The target is a DUF493 domain-containing protein from Moraxellaceae.

Target sequence: MLKGKKTDVQNPELWEFPMDYPMSIIGHEGEHETLLNEVKLILGSQFPEFDLASMEVKPSKTGRFHSVRVNLYLTTVEQVNILYASLDEAKTVRMVV

Starting minibinder sequence: SRELRRLLRALKNGGDLETVARQIRETFRRLFGRRVTFFGYRELSREDFAEIIEHAIDFFEEN

The predicted pose of the binder on its target:
Amino acid sequence: MLKGKKTDVQNPELWEFPMDYPMSIIGHEGEHETLLNEVKLILGSQFPEFDLASMEVKPSKTGRFHSVRVNLYLTTVEQVNILYASLDEAKTVRMVV
Amino acid sequence: SRELRRLLRALKNGGDLETVARQIRETFRRLFGRRVTFFGYRELSREDFAEIIEHAIDFFEEN
Repeated sequence: MLKGKKTDVQNPELWEFPMDYPMSIIGHEGEHETLLNEVKLILGSQFPEFDLASMEVKPSKTGRFHSVRVNLYLTTVEQVNILYASLDEAKTVRMVV
Repeated sequence: SRELRRLLRALKNGGDLETVARQIRETFRRLFGRRVTFFGYRELSREDFAEIIEHAIDFFEEN
């Protein structure tokens, strides 16, 4: 469920569908494997044509935090809303950018 | 970005946590058009929070 906010394409600079959308999903300290698994489930379910093998894991400077970096193909504002709601509710996700 | 680096410095130097976190979210949205979400940042040391933000800046500046 979205946190009480609907997303529109009101700012052309934010969204110009269809579009490639690079995204970084950062996990909690020490939960790197569970982060990757949960992101695979969310993206595999929502984006059936997304190549899960293309996901890149990048450690932070100290290695304490990992990000999963992906390039998604977005076609609708509804995709964005569902994606961000799923990531906001995911227990392994600390930050999305 | 000079503005984001200033915010990271404020975070490390004891700036008000909620104020700095909000300014970081607003700055990412304004400069890069990106929604940024944080979870549990109050439980992080200031250094760890800054490290996570710096890591996100590197990604966004590459793309």

Nothing here was measured; all structures and effects on binding are computed predictions.

## Mutant 1: R35G

Binder loop residue R35 rests against target Y84 and forms a salt bridge with target D88. Should the binder carry R35G, its predicted affinity holds steady, so the starting design remains the incumbent, the best design so far. Glycine only grazes target D8 and V97, but a new salt bridge from binder R29 to target D8 may offset the loss.

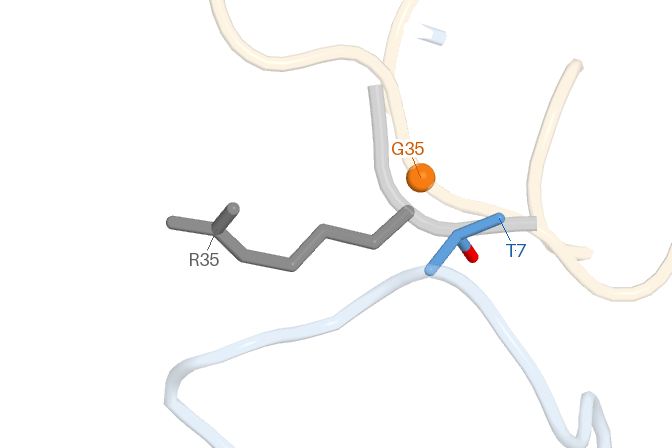
R35G near target T7, with the old binder laid onto the new pose; the old side chain is gray, the new residue orange and the target blue. Only one of the repeated predictions is pictured each time, with dashes for its possible hydrogen bonds; the text follows the consensus of the predictions, so the two can differ.

## Mutant 2: F59S

F59, in the binder's third helix, covers target P22, M23, S24 and R69. With F59S, predicted binding stays put. Serine still touches target R69 and hydrogen-bonds to target S24, perhaps compensating for the missing ring and for binder E62 losing its salt bridge to R69.

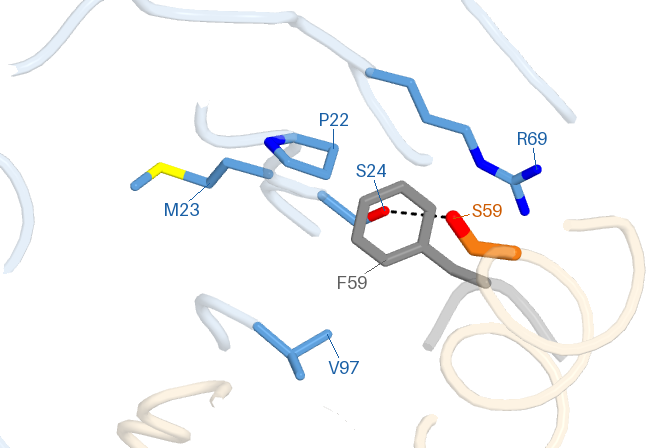
F59S beside target P22, M23, S24 and R69.

## Mutant 3: D48I

In the same helix, binder D48 touches target F65 and pairs with target R64, but lies near the like charge of target E29. D48I is worth a look because it removes a charge without moving predicted binding. Isoleucine contacts only target R64, and the lost attraction and relieved repulsion may roughly cancel.

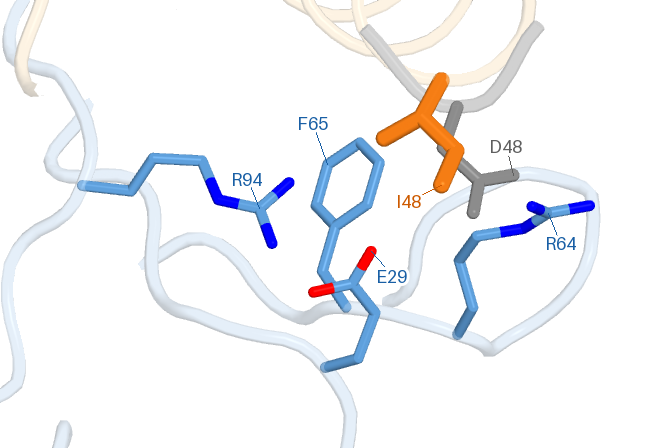
D48I with target E29, R64 and F65.

## Mutant 4: F39M/F59M

F39, on the binder's strand, lies against target D88 and R94 and pairs with the R94 backbone, while binder F59 covers the patch around target M23. Swapped into the incumbent, F39M/F59M does not alter modelled binding. Binder M59 keeps the ring's partners, whereas M39 shifts its backbone pairing to target V96 and touches target K5, T7, L87 and D88. This rearrangement may balance lost polar contacts, including that between binder G40 and target R94.

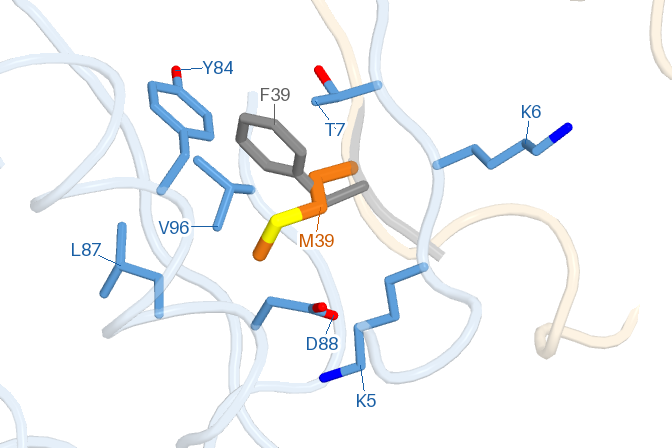
F39M among target K5, T7, L87, D88 and V96, with the old binder laid onto the new pose.

## Mutant 5: T37R/F39I

Binder strand residues T37 and F39 pair with the backbones of target V96 and R94, respectively. T37R/F39I yields a binder expected to grip about as firmly as the incumbent. Its R37 meets target Y84 and forms a salt bridge with target D88. Both backbone pairings survive, which may explain the tolerance, although the changes could also mask each other.

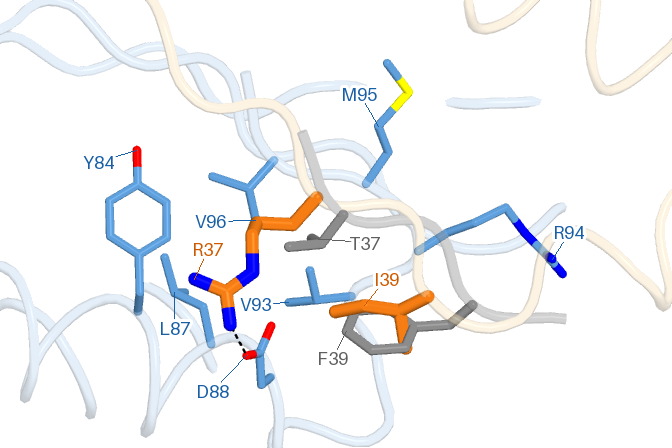
T37R/F39I facing target Y84, D88, R94 and V96.

## Mutant 6: R35I/H55Q

Binder R35 contacts target Y84 and D88, and H55, in the binder's third helix, hydrogen-bonds to target S67 and the backbone of target K58. Should the binder carry R35I/H55Q, its computed affinity stays level. Glutamine preserves those hydrogen bonds, so it plausibly stands in for histidine. Isoleucine finds nonpolar partners in target V9, L14 and W15.

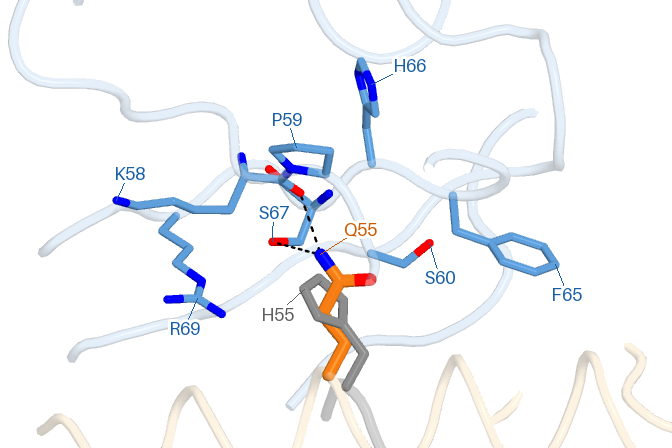
H55Q beside target K58, S60 and S67.

## Mutant 7: I52V

I52 projects from the binder's third helix onto target I26 and F65. What happens to predicted binding with I52V is that it stays where it was. Valine keeps these neighbors and also meets target M95, suggesting that a slightly smaller hydrophobic side chain suffices.

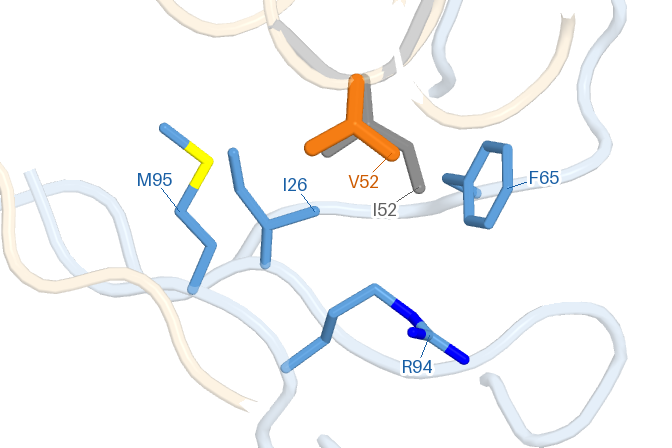
I52V against target I26, F65 and M95.

## Mutant 8: R9E

R9, in the binder's first helix, has no lasting contact with the target. R9E is instructive because even a charge reversal leaves predicted binding unmoved. Although some packing appears elsewhere, the glutamate also stays clear of the target, which probably explains the indifference.

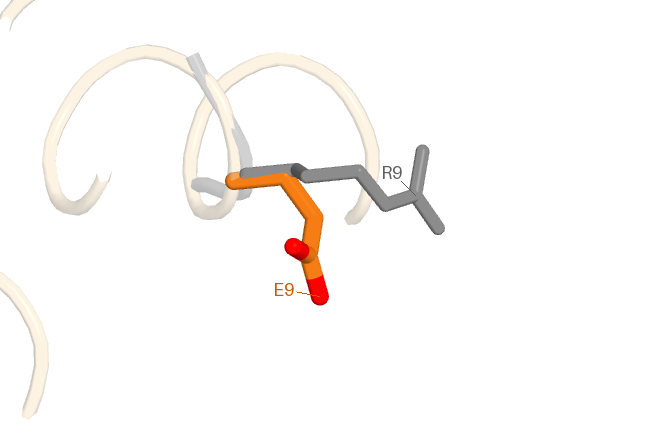
R9E, with no target residue close enough to draw.

## Mutant 9: R34K/L44F

In the binder's loops, R34 touches target Y21 and P22 and hydrogen-bonds to the P22 backbone, while L44 leans on target R94. Placed in the incumbent, R34K/L44F leaves modelled binding about the same. Lysine retains only the packing against P22, whereas phenylalanine spreads over target F65, R94 and M95. A gain at one site may hide a loss at the other.

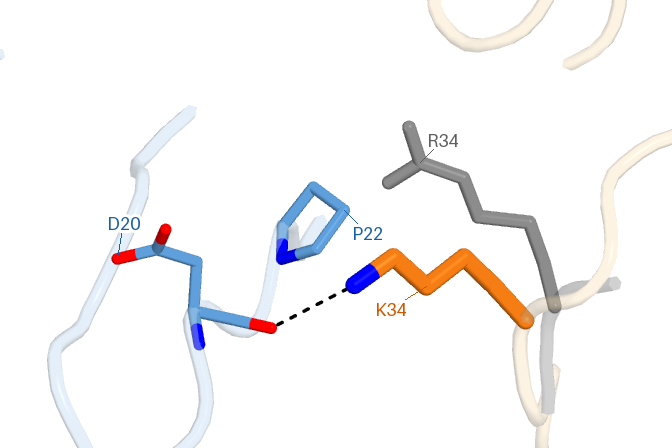
R34K near target D20 and P22, with the old binder laid onto the new pose.

## Mutant 10: F39W

The ring of binder F39 sits against target D88 and R94. F39W yields a binder predicted to hold the target just as firmly as the incumbent does. Tryptophan adds a hydrogen bond to target D88 and reaches target M95 and V96. The contacts do not explain why this brings no benefit.

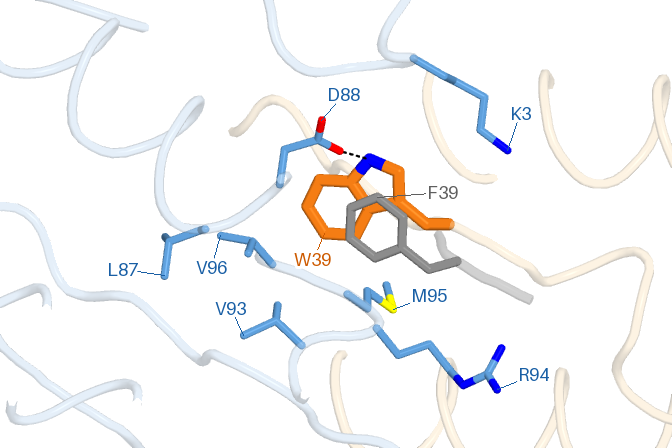
F39W with target D88, R94, M95 and V96.

## Mutant 11: N63M

N63, at the binder's C-terminus, has no regular partner on the target. Should the binder carry N63M, its affinity is expected to hold steady. Methionine reaches target P22, but a chain end may be too mobile for that to count for much.

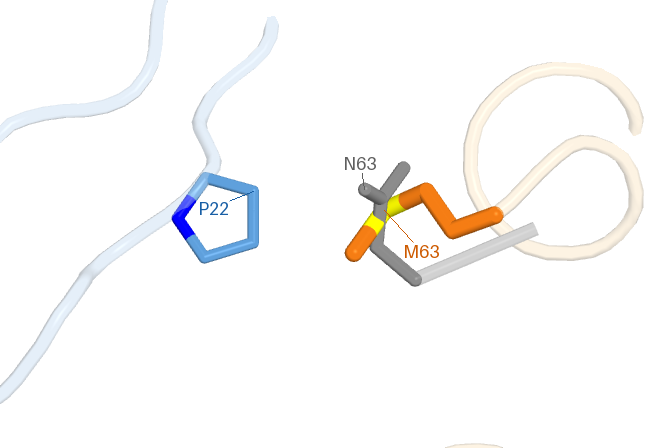
N63M next to target P22.

## Mutant 12: R35E

The incumbent is still the starting design, whose R35 touches target Y84 and pairs with target D88. With R35E, predicted binding goes up, and this mutant becomes the incumbent. The glutamate lies near the like charge of target D8, so its own contacts do not explain the gain. Nor does removing arginine, since R35G is neutral. The benefit may be indirect: binder R34 now hydrogen-bonds to target Y21, binder E43 forms a salt bridge with target R94, and binder F59 reaches target V97.

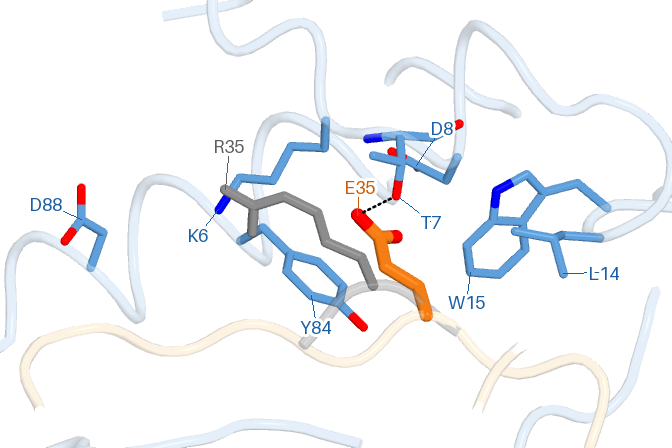
R35E amid target K6, D8, Y84 and D88.

## Mutant 13: T37R

In the new incumbent, binder T37 touches target Y84 and pairs with the backbone of target V96. T37R is worth a look because it greatly improves predicted binding, and it is carried forward. Arginine keeps those contacts and hydrogen-bonds to the backbone of target T7 and D8. Binder E35 meanwhile settles against target V9 and bonds to the backbone of target Q10 and N11.

Together, R37 and E35 appear to secure the target's N-terminal loop. The same arginine brings no gain in T37R/F39I, where it pairs with target D88 instead, perhaps because that binder lacks E35 or carries I39.

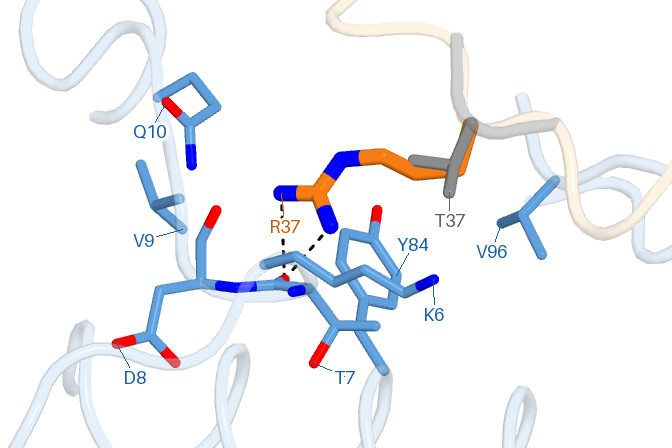
T37R alongside target T7, D8, Y84 and V96.

## Mutant 14: V36L

Binder V36, just before the strand, nestles against target M95 and V97. Swapped into the incumbent, V36L severely impairs predicted binding and is set aside. Leucine touches the same residues, but binder E35 loses its contacts with target V9 and the backbone of target Q10 and N11. The larger side chain probably nudges its neighbor out of position.

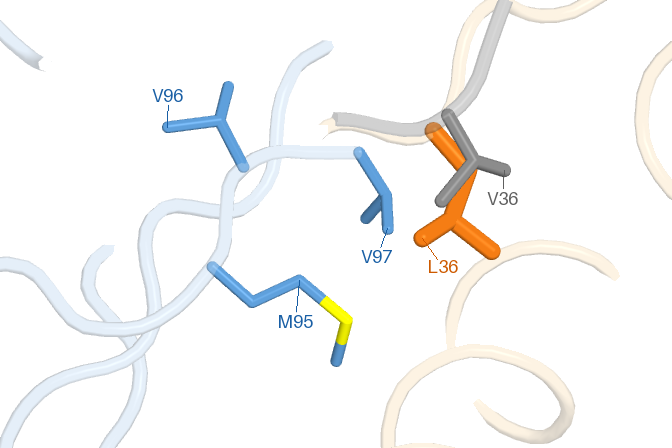
V36L against target M95, V96 and V97.

## Mutant 15: R37K

Binder R37 reaches from the strand to the backbone of target T7 and D8. R37K yields a binder predicted to grip far less firmly, so the incumbent stands. Lysine keeps the contacts with target Y84 and V96 but loses those with T7 and D8, and binder E35 slips from target V9 and Q10. Positive charge alone seems insufficient; arginine's branched tip can donate hydrogen bonds over a wider span.

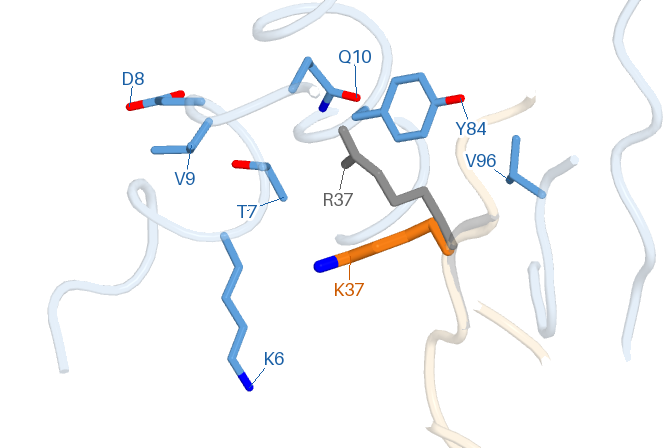
R37K alongside target T7, D8, Y84 and V96.

## Mutant 16: F39W with E35 and R37

In the incumbent, binder F39 contacts target D88, V93, R94 and V96. Should this binder carry F39W, its predicted affinity falls sharply, so phenylalanine stays. Tryptophan again hydrogen-bonds to target D88 and broadens the packing, but binder E35 loses its bonds to the backbone of target Q10 and N11. The starting design has no such bonds to lose, which may be why it tolerates the same change.

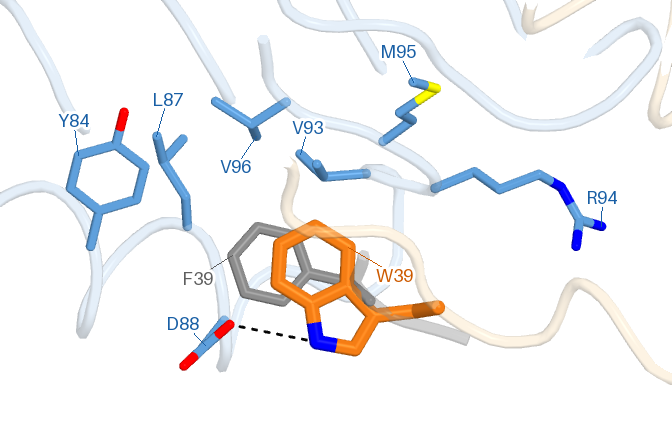
F39W among target L87, D88, V93, R94 and V96.

## Mutant 17: R34L

Binder R34 lies along target Y21 and hydrogen-bonds to the backbone of target P22. With R34L, modelled binding goes down steeply, and the change is dropped. Leucine still touches Y21, but its side chain cannot form the hydrogen bond. Binder V36 also leaves target M95, and binder E43 and I52 leave target R94. Arginine may anchor the loop in this incumbent, though the starting design loses the same bond in R34K/L44F without penalty.

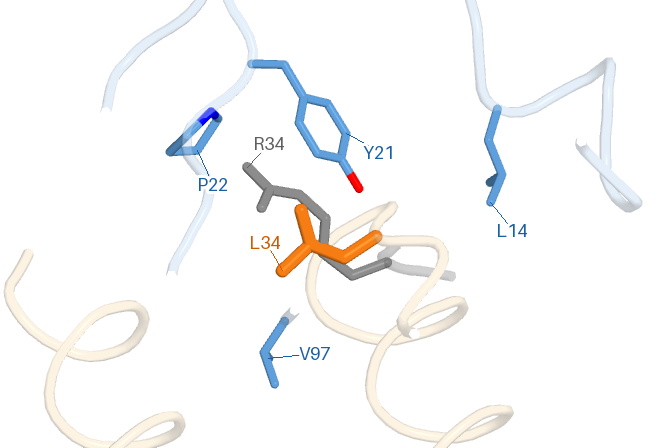
R34L beside target Y21 and P22.

## Mutant 18: E51Q/A56G

In the binder's third helix, E51 hydrogen-bonds to target S60 and T62, and A56 touches target M95 and V97. E51Q/A56G merits attention because it improves predicted binding, making it the incumbent. Glutamine hydrogen-bonds to target T62 and R64, while glycine only brushes target I26, M95 and V97. The neutral amide may suit the target loop better, or glycine may let the helix settle differently; neither change is tested alone.

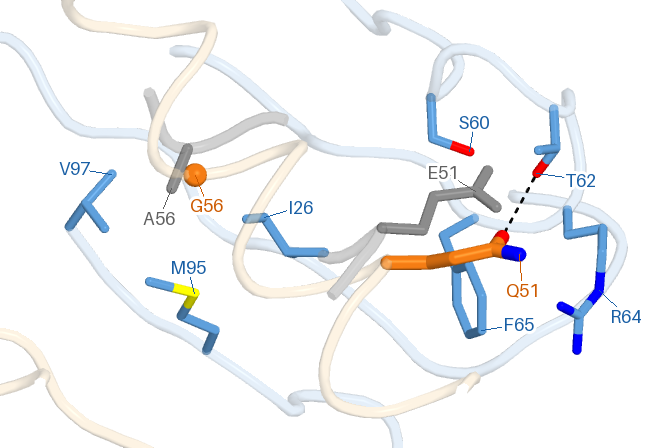
E51Q/A56G with target I26, S60, T62, R64, M95 and V97.

## The resulting design

The best design overall is R35E/T37R/E51Q/A56G. It is predicted to bind far better than the starting design, with a confidently modelled interface.

Final sequence: SRELRRLLRALKNGGDLETVARQIRETFRRLFGREVRFFGYRELSREDFAQIIEHGIDFFEEN

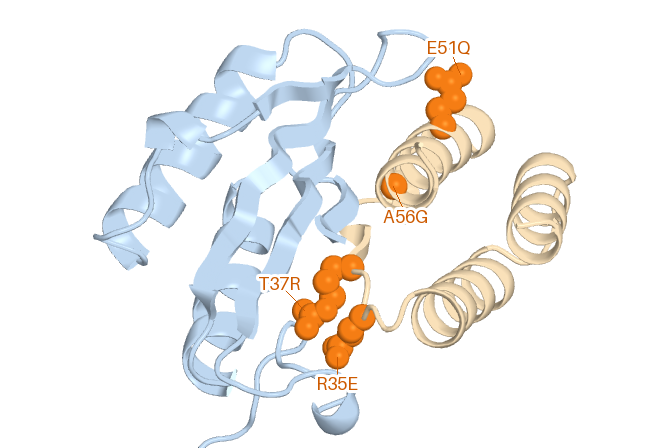
The final complex, with the target pale blue, the binder pale orange and side chains that differ from the start as orange spheres.

The predictions favor a binder whose strand pairs, through positions 37 and 39, with the backbone of target V96 and R94, while glutamate at 35 and arginine at 37 engage the target's backbone between T7 and N11. Around these, they favor arginine at 34 to reach target P22, a compact valine at 36 against target M95 and V97, and phenylalanine at 39.

On the binder's third helix, the favored design sets a hydrophobic residue at 52 against target I26 and F65, places a hydrogen-bonding one at 55 by target K58 and S67, and combines glutamine at 51 with glycine at 56. Binder positions 9, 48, 59 and 63 appear tolerant, at least in the starting design.

Once the target's N-terminal loop is engaged, the changes to avoid are leucine at 34 or 36, lysine at 37 and tryptophan at 39. Even a conservative change in this segment can cost much predicted affinity.